User: The target is a transposase from Burkholderiales.

Target sequence: MRRLAARVARVIRIDEVWLAVDPLDMRAGFDTALARVITVFGAAHPHHAYLFANRRANRLKVLVHDGIGIWLAARRLNEGQFVWPHAGSEPKQHALTQEQLAGLVVGLPWQRIGPNGVIRVV

Starting binder sequence: ESKYEQLKNAKNGDVTVTATEAEAKELSRQLEDLMDELEGKSGLDVIYVIYRDGDGTYYVYYEEFPAQ

Here is the predicted structure of the unmutated complex.
Amino acid sequence: MRRLAARVARVIRIDEVWLAVDPLDMRAGFDTALARVITVFGAAHPHHAYLFANRRANRLKVLVHDGIGIWLAARRLNEGQFVWPHAGSEPKQHALTQEQLAGLVVGLPWQRIGPNGVIRVV
Amino acid sequence: ESKYEQLKNAKNGDVTVTATEAEAKELSRQLEDLMDELEGKSGLDVIYVIYRDGDGTYYVYYEEFPAQ
Repeated sequence: MRRLAARVARVIRIDEVWLAVDPLDMRAGFDTALARVITVFGAAHPHHAYLFANRRANRLKVLVHDGIGIWLAARRLNEGQFVWPHAGSEPKQHALTQEQLAGLVVGLPWQRIGPNGVIRVV
Repeated sequence: ESKYEQLKNAKNGDVTVTATEAEAKELSRQLEDLMDELEGKSGLDVIYVIYRDGDGTYYVYYEEFPAQ
């Protein structure tokens, strides 16, 4: 993640981060992932990031529209899993802060990260 | 050497390939198959990135790094 963050995050401004609760099939290609963003969130807004995981939550896909083009990043953990809301639970989507995103990508319980949270990402 | 082999053999993320839409679709399938093959066997976390620019050109990047 550190090298991906250095290459991608320096190029891409992200204003909002959205998480979809329900899993995405990791065989979904570029166009299918984009269609899913539109189905779940209504649109693929520039400078918004959209996060999906597989059912096991050991694979992450992130779609970002940078105002010009579209990034699709895929990450697999060798062991463990990303902390994800249970499939089928409500609400079906969550807004994340930048601090929560930073914690999510390293497998932290991102829901506890925040102004009054127990965890701070350094 | 194929574009897939260039990405896979780089391993340190120094290589980004340009691709057509058809090539990017095939590379995506090959990289997903590689991720499936490596699951539980490698001790590695893996990332790939696909970018489609405003002109419709695809860029593909792949990297492995230690999980532990």

All structures and binding effects here are computed estimates, untested by experiment.

The first trial makes E21D in the binder's second helix and V49S in its second strand. True or false: together they favor binding.

Reply: False; they are predicted to weaken it, so the starting binder remains the working design. D21, like E21, sits near the target's similarly charged D31. S49 still touches the target's W71 and A73, but a small polar group probably suits them less than valine does. Neither mutation is tested alone.

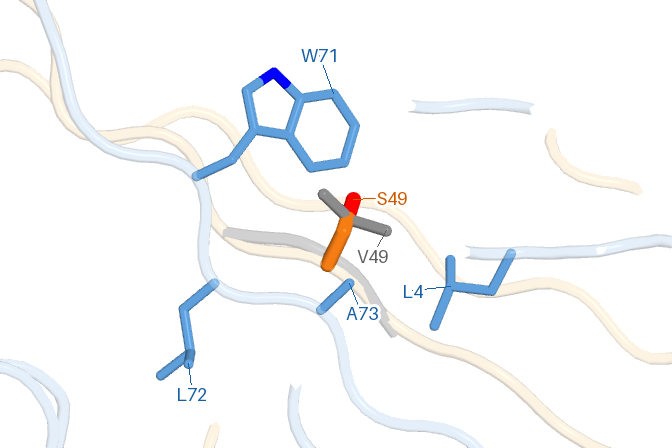
V49S beside target W71 and A73, with the old side chain gray, the new one orange and target residues blue. These views use one predicted model apiece and draw its polar contacts as dashes; the text goes by what most predictions agree on, which may be fewer bonds.

User: I need a binder at least as good as the working design. Does Y51F, in the second strand, clear that bar?

Reply: No, it falls short in the predictions. Phenylalanine still lies against the target's G69, I70 and W71, but lacks the hydroxyl that hydrogen-bonds to its D66. Losing that bond is the likely cost.

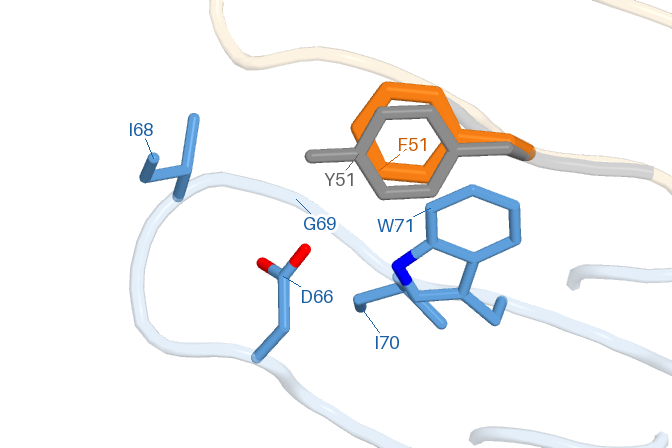
Y51F with target D66, G69, I70 and W71.

User: Compare neighboring I50V with the working design: which binds more tightly?

Reply: Neither; they look equivalent in the models, so I50 stays. Valine keeps both the contact with target F30 and the backbone hydrogen bond to target L72, suggesting that isoleucine's extra carbon is dispensable.

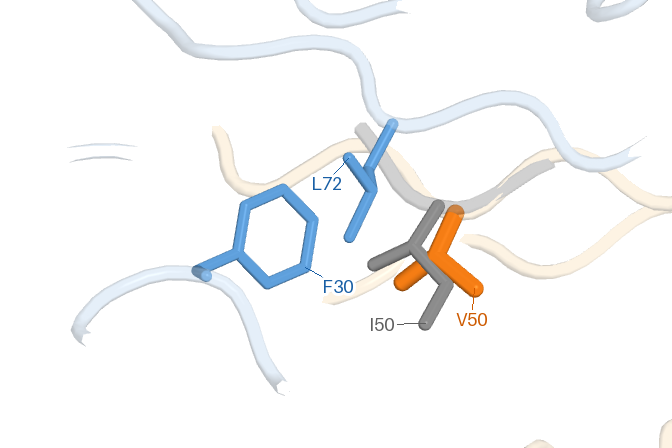
I50V with target F30 and L72.

User: True or false: D53L in the second strand plus E63T in the third would favor binding.

Reply: False; predicted binding is about the same, and neither is kept. Either residue at 53 only grazes the target's I68 and G69. T63 gives up a salt bridge to target R3, which appears expendable in this pairing.

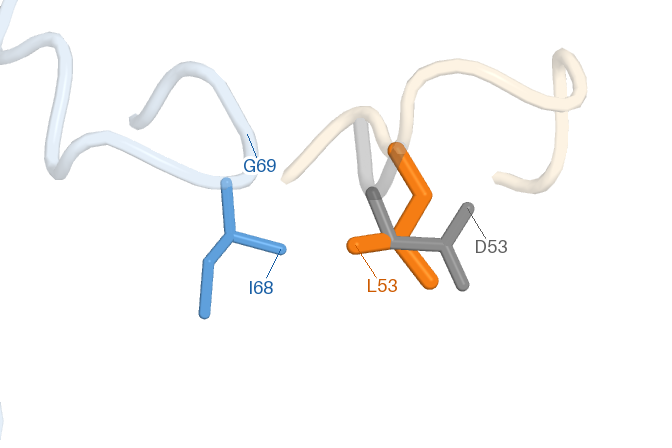
D53L near target I68 and G69.

User: Does R52L, in the second strand, at least match the working design?

Reply: Yes, it is predicted to match it, without replacing it. Leucine loses the salt bridge to target D31 but still touches target F30 and keeps the backbone bond to target I70. The binder's Y51 and D53 gain polar contacts with target R10, which may compensate.

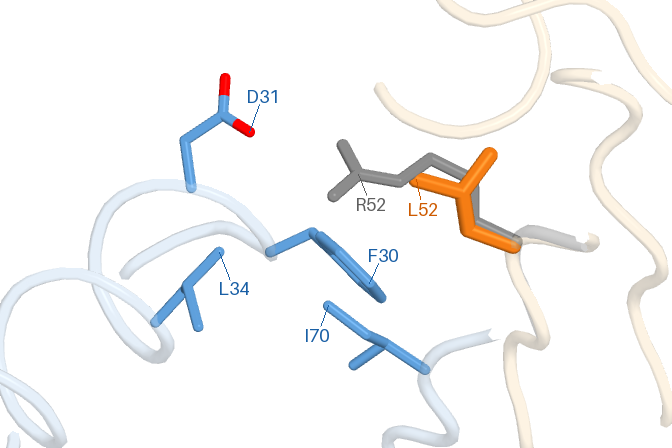
R52L with target F30, D31 and I70.

User: Which binds more tightly, the working design or a variant with M35W in the second helix and E39T in the following loop?

Reply: The working design, by a large predicted margin. M35 nestles among the target's R59, A74, R75 and R76, while E39 forms a salt bridge with its R56 and a hydrogen bond with its N58. Neither replacement holds a steady contact, and the binder shifts position. Tryptophan may be too bulky and threonine too short, though their effects cannot be separated.

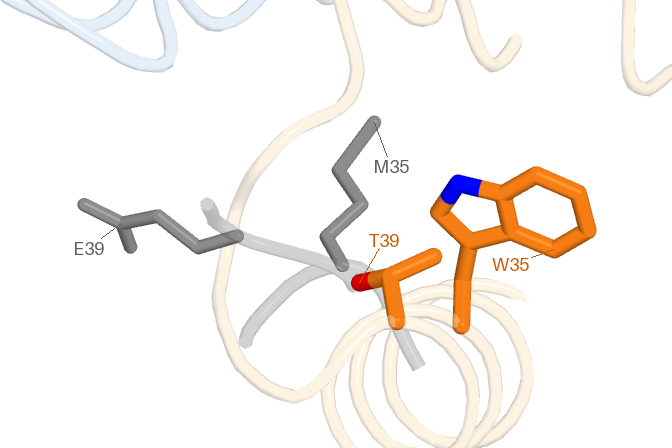
M35W and E39T, with the old binder laid onto the new pose and no target residue close enough to draw.

User: True or false: G40Q in that loop, with R52Y in the second strand, would favor binding.

Reply: False; the pair is predicted to disfavor it. Position 40 hardly reaches the target either way. Y52 still touches target F30 and loses the bridge to target D31, but leucine lost that bridge without penalty. Tyrosine's bulk or the loss of a flexible glycine could be responsible.

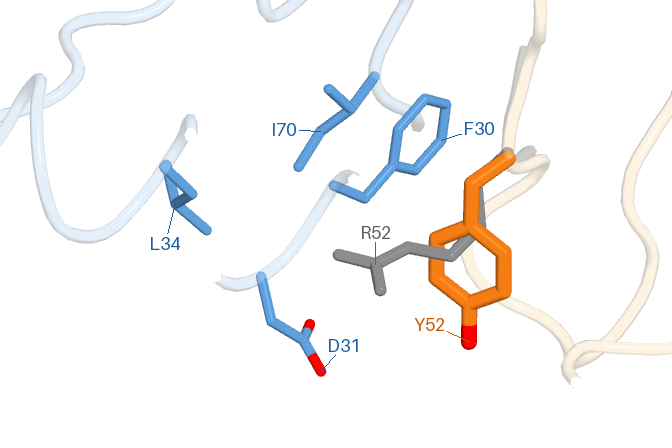
R52Y with target F30, D31 and I70.

User: Does T16V, in a loop before the second helix, hold up against the working design?

Reply: Yes, and surpasses it in the predictions, becoming the new working design. Valine has threonine's shape without its hydroxyl. Hydrogen bonds to target R7 from the binder's T16 and G13 backbone disappear, and V16 makes no steady contact in this model, so the contacts do not explain the gain.

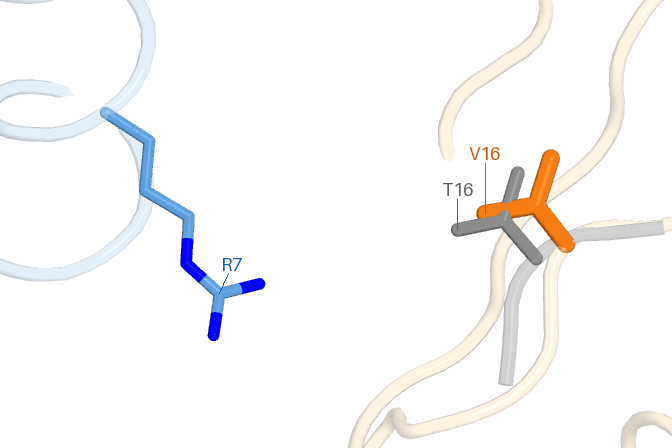
T16V near target R7.

User: Compare V46S plus I47L, both in the second strand, with that working design: which binds more tightly?

Reply: The variant is predicted to, and both mutations join T16V in the working design. S46 keeps the backbone pairing with target R76 and trades valine's nonpolar contact for another hydrogen bond to it, plausibly a better use of that polar neighbor. L47 rests against target R75, as isoleucine did. The binder's Y61 and Q68 also gain contacts with target L4 and V106, respectively. Either mutation, or both, could supply the benefit.

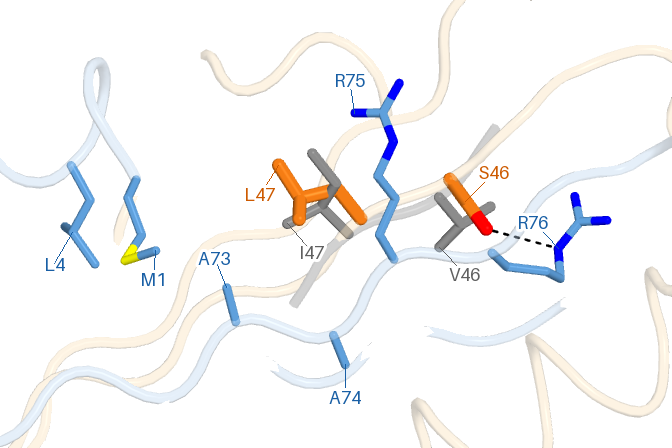
V46S and I47L with target L4, R75 and R76.

User: True or false: E32Y, in the second helix, would favor binding.

Reply: False; modeled binding weakens. E32 touches target M26 and forms salt bridges with target R59 and K61. Tyrosine lies against the target's M26, R27 and R59, but a neutral ring probably cannot replace an acid in this positively charged patch.

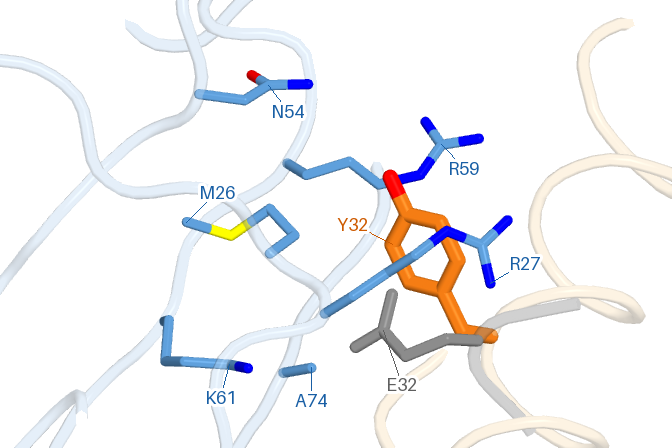
E32Y with target M26, R27, R59 and K61.

User: Is G43A, in the loop before the second strand, at least as good as the working design?

Reply: Yes, the predictions put them level, and G43 stays. Glycine only brushes target N78, whereas alanine's backbone hydrogen-bonds to it. The binder's S42 meanwhile loses its bonds to target R76 and N78, perhaps canceling the gain.

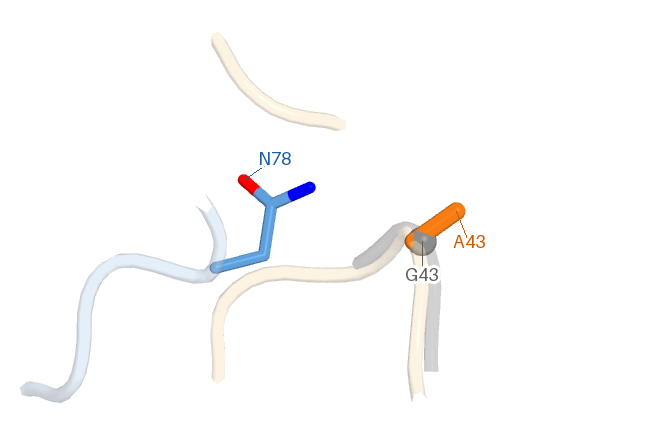
G43A beside target N78.

User: Which binds more tightly, the working design or L38Q in the second helix with Y61S in the third strand?

Reply: Neither is predicted to lead, so nothing changes. Q38 hydrogen-bonds to target R76, which leucine only skims. S61 gives up most of tyrosine's contact with target R3 and L4. The effects may offset each other, or both be small.

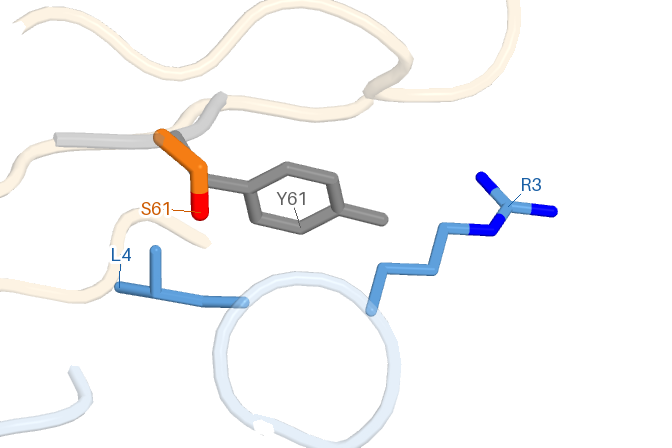
Y61S near target R3 and L4.

User: True or false: L38Q paired instead with S2T, near the binder's N-terminus, would favor binding.

Reply: False; expected binding is essentially unaffected, and neither is adopted. Position 2 has no steady target contact before or after. Q38 again bonds to target R76, so that bond seems to add little.

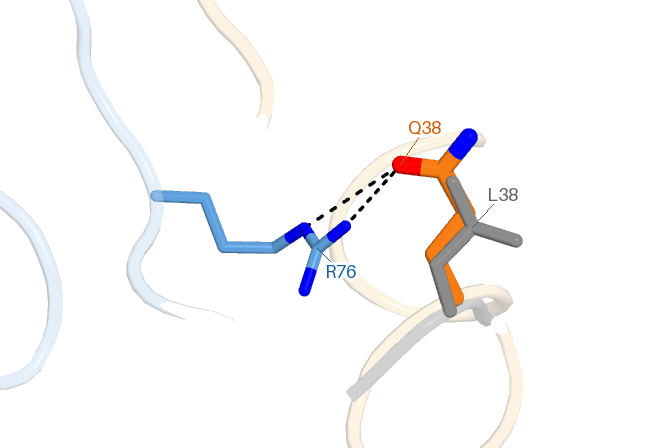
L38Q beside target R76.

User: Does D14E in a loop, with E63P in the third strand, meet the working design's standard?

Reply: No, it is predicted to fall short. Neither acid at 14 steadily touches the target. P63 loses the bridge to target R3, but so did T63 without apparent harm. Proline may distort the strand, since the binder's nearby Y61, F65 and Q68 all lose contacts, though D14E cannot be excluded.

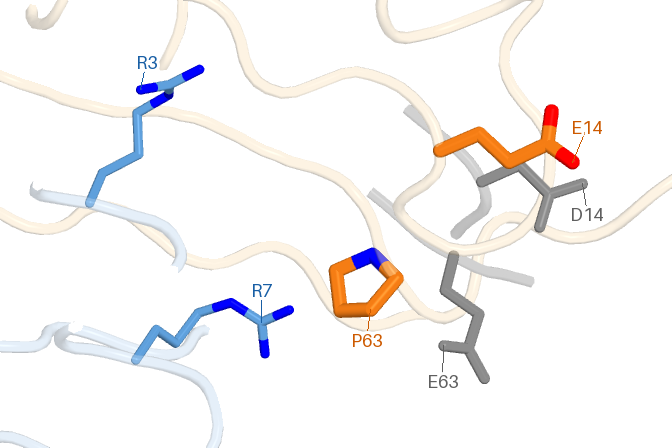
E63P and D14E with target R3 and R7.

User: Compare E39L in the loop, plus F65N in the third strand, with the working design: which binds more tightly?

Reply: The working design, and the predicted gap is large. L39 abandons the polar links to target R56 and N58 and leans on target R76 and N78 instead. N65 loses the contact that phenylalanine's ring makes with target R75. Both losses could matter.

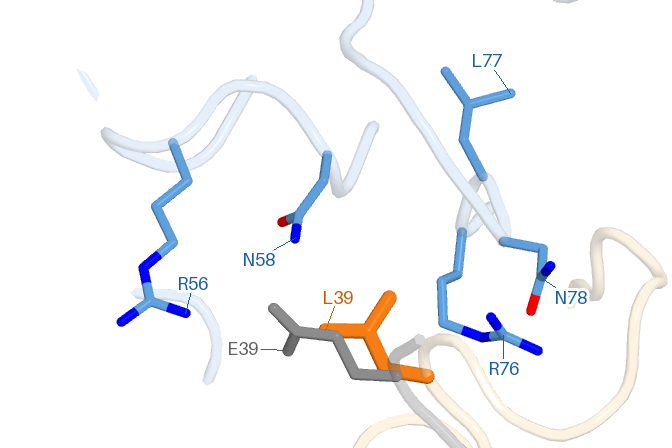
E39L with target R56, N58, R76 and N78.

User: True or false: E32P, in the second helix, would favor binding.

Reply: False; predicted binding is far weaker. Proline touches target M26 and R27 and makes a backbone bond to target R59 but, like tyrosine, forfeits both salt bridges. It may also disrupt the helix, which would fit the larger penalty and the hydrogen bonds lost by the binder's E39 and S42.

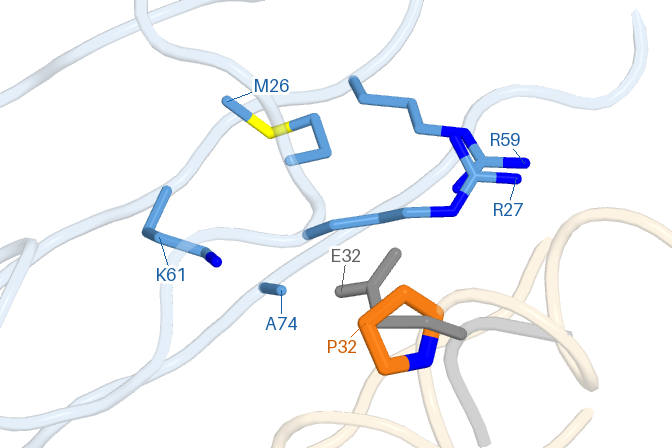
E32P with target M26, R27, R59 and K61.

User: Does L47Q, in the second strand, at least equal the working design?

Reply: Yes, it matches it in the models, and L47 is retained. Glutamine stays against target R75 and adds a hydrogen bond to it, while two nonpolar contacts elsewhere lapse. This position apparently accepts polar side chains too.

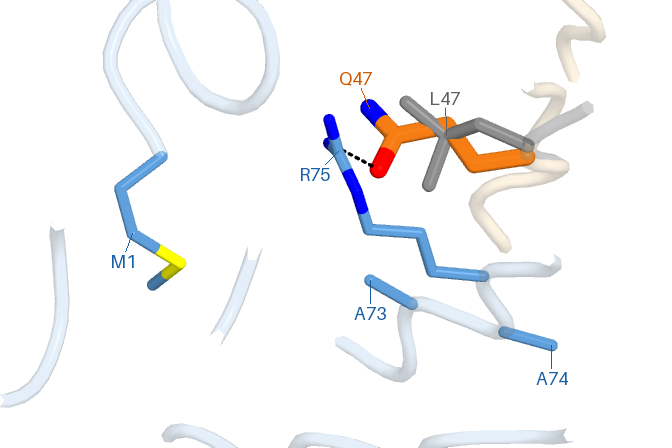
L47Q with target A74 and R75.

User: Which binds more tightly, D36V in the second helix or the working design?

Reply: Neither; the predictions are about equal, so D36 stays. Valine loses the salt bridge to target R59 and scarcely reaches it. That bridge may be secondary because the binder's E32 also pairs with R59.

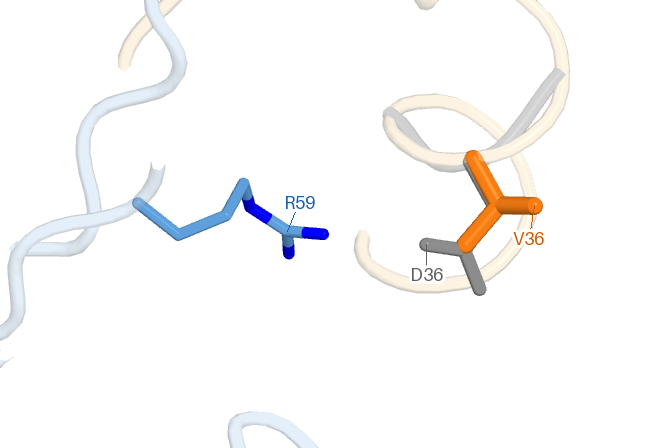
D36V near target R59.

User: Which design is best overall, and what does this target want from a binder?

Reply: The best predicted design carries T16V, V46S and I47L: ESKYEQLKNAKNGDVVVTATEAEAKELSRQLEDLMDELEGKSGLDSLYVIYRDGDGTYYVYYEEFPAQ

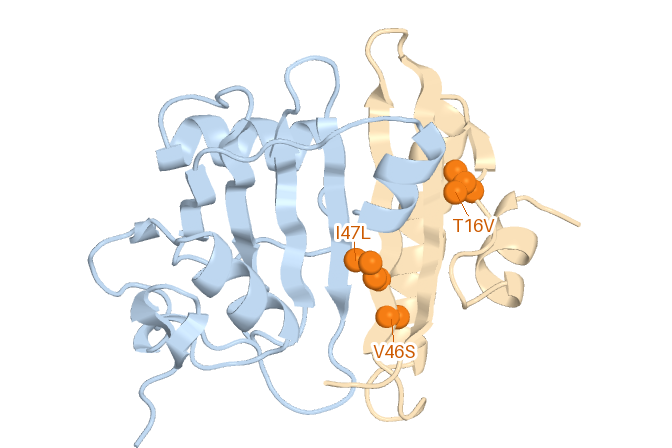
The final complex, with the target pale blue, the binder pale orange and side chains changed from the start as orange spheres.

The predictions favor a binder strand, residues 46 to 52, that pairs backbone to backbone with the target's I70, L72, A74 and R76. Along it, they favor a tyrosine at 51 to reach target D66 and a nonpolar residue at 50 against target F30. Valine at 49 and serine at 46 with leucine at 47 also look preferable, on evidence from paired mutations. Valine is favored at 16, and in the final model it lies against target L4 and R7.

The target's basic patch favors an acid at binder position 32, facing its R59 and K61. The binder's M35, E39 and F65 are probably worth preserving, although each changes only alongside another mutation. Salt bridges from binder positions 36, 52 and 63 look individually dispensable, and extra hydrogen bonds from 38, 43 or 47 bring no net gain. The predictions argue against removing the charge at 32 or the hydroxyl at 51, and against putting proline in the contacting helix or, less certainly, the third strand.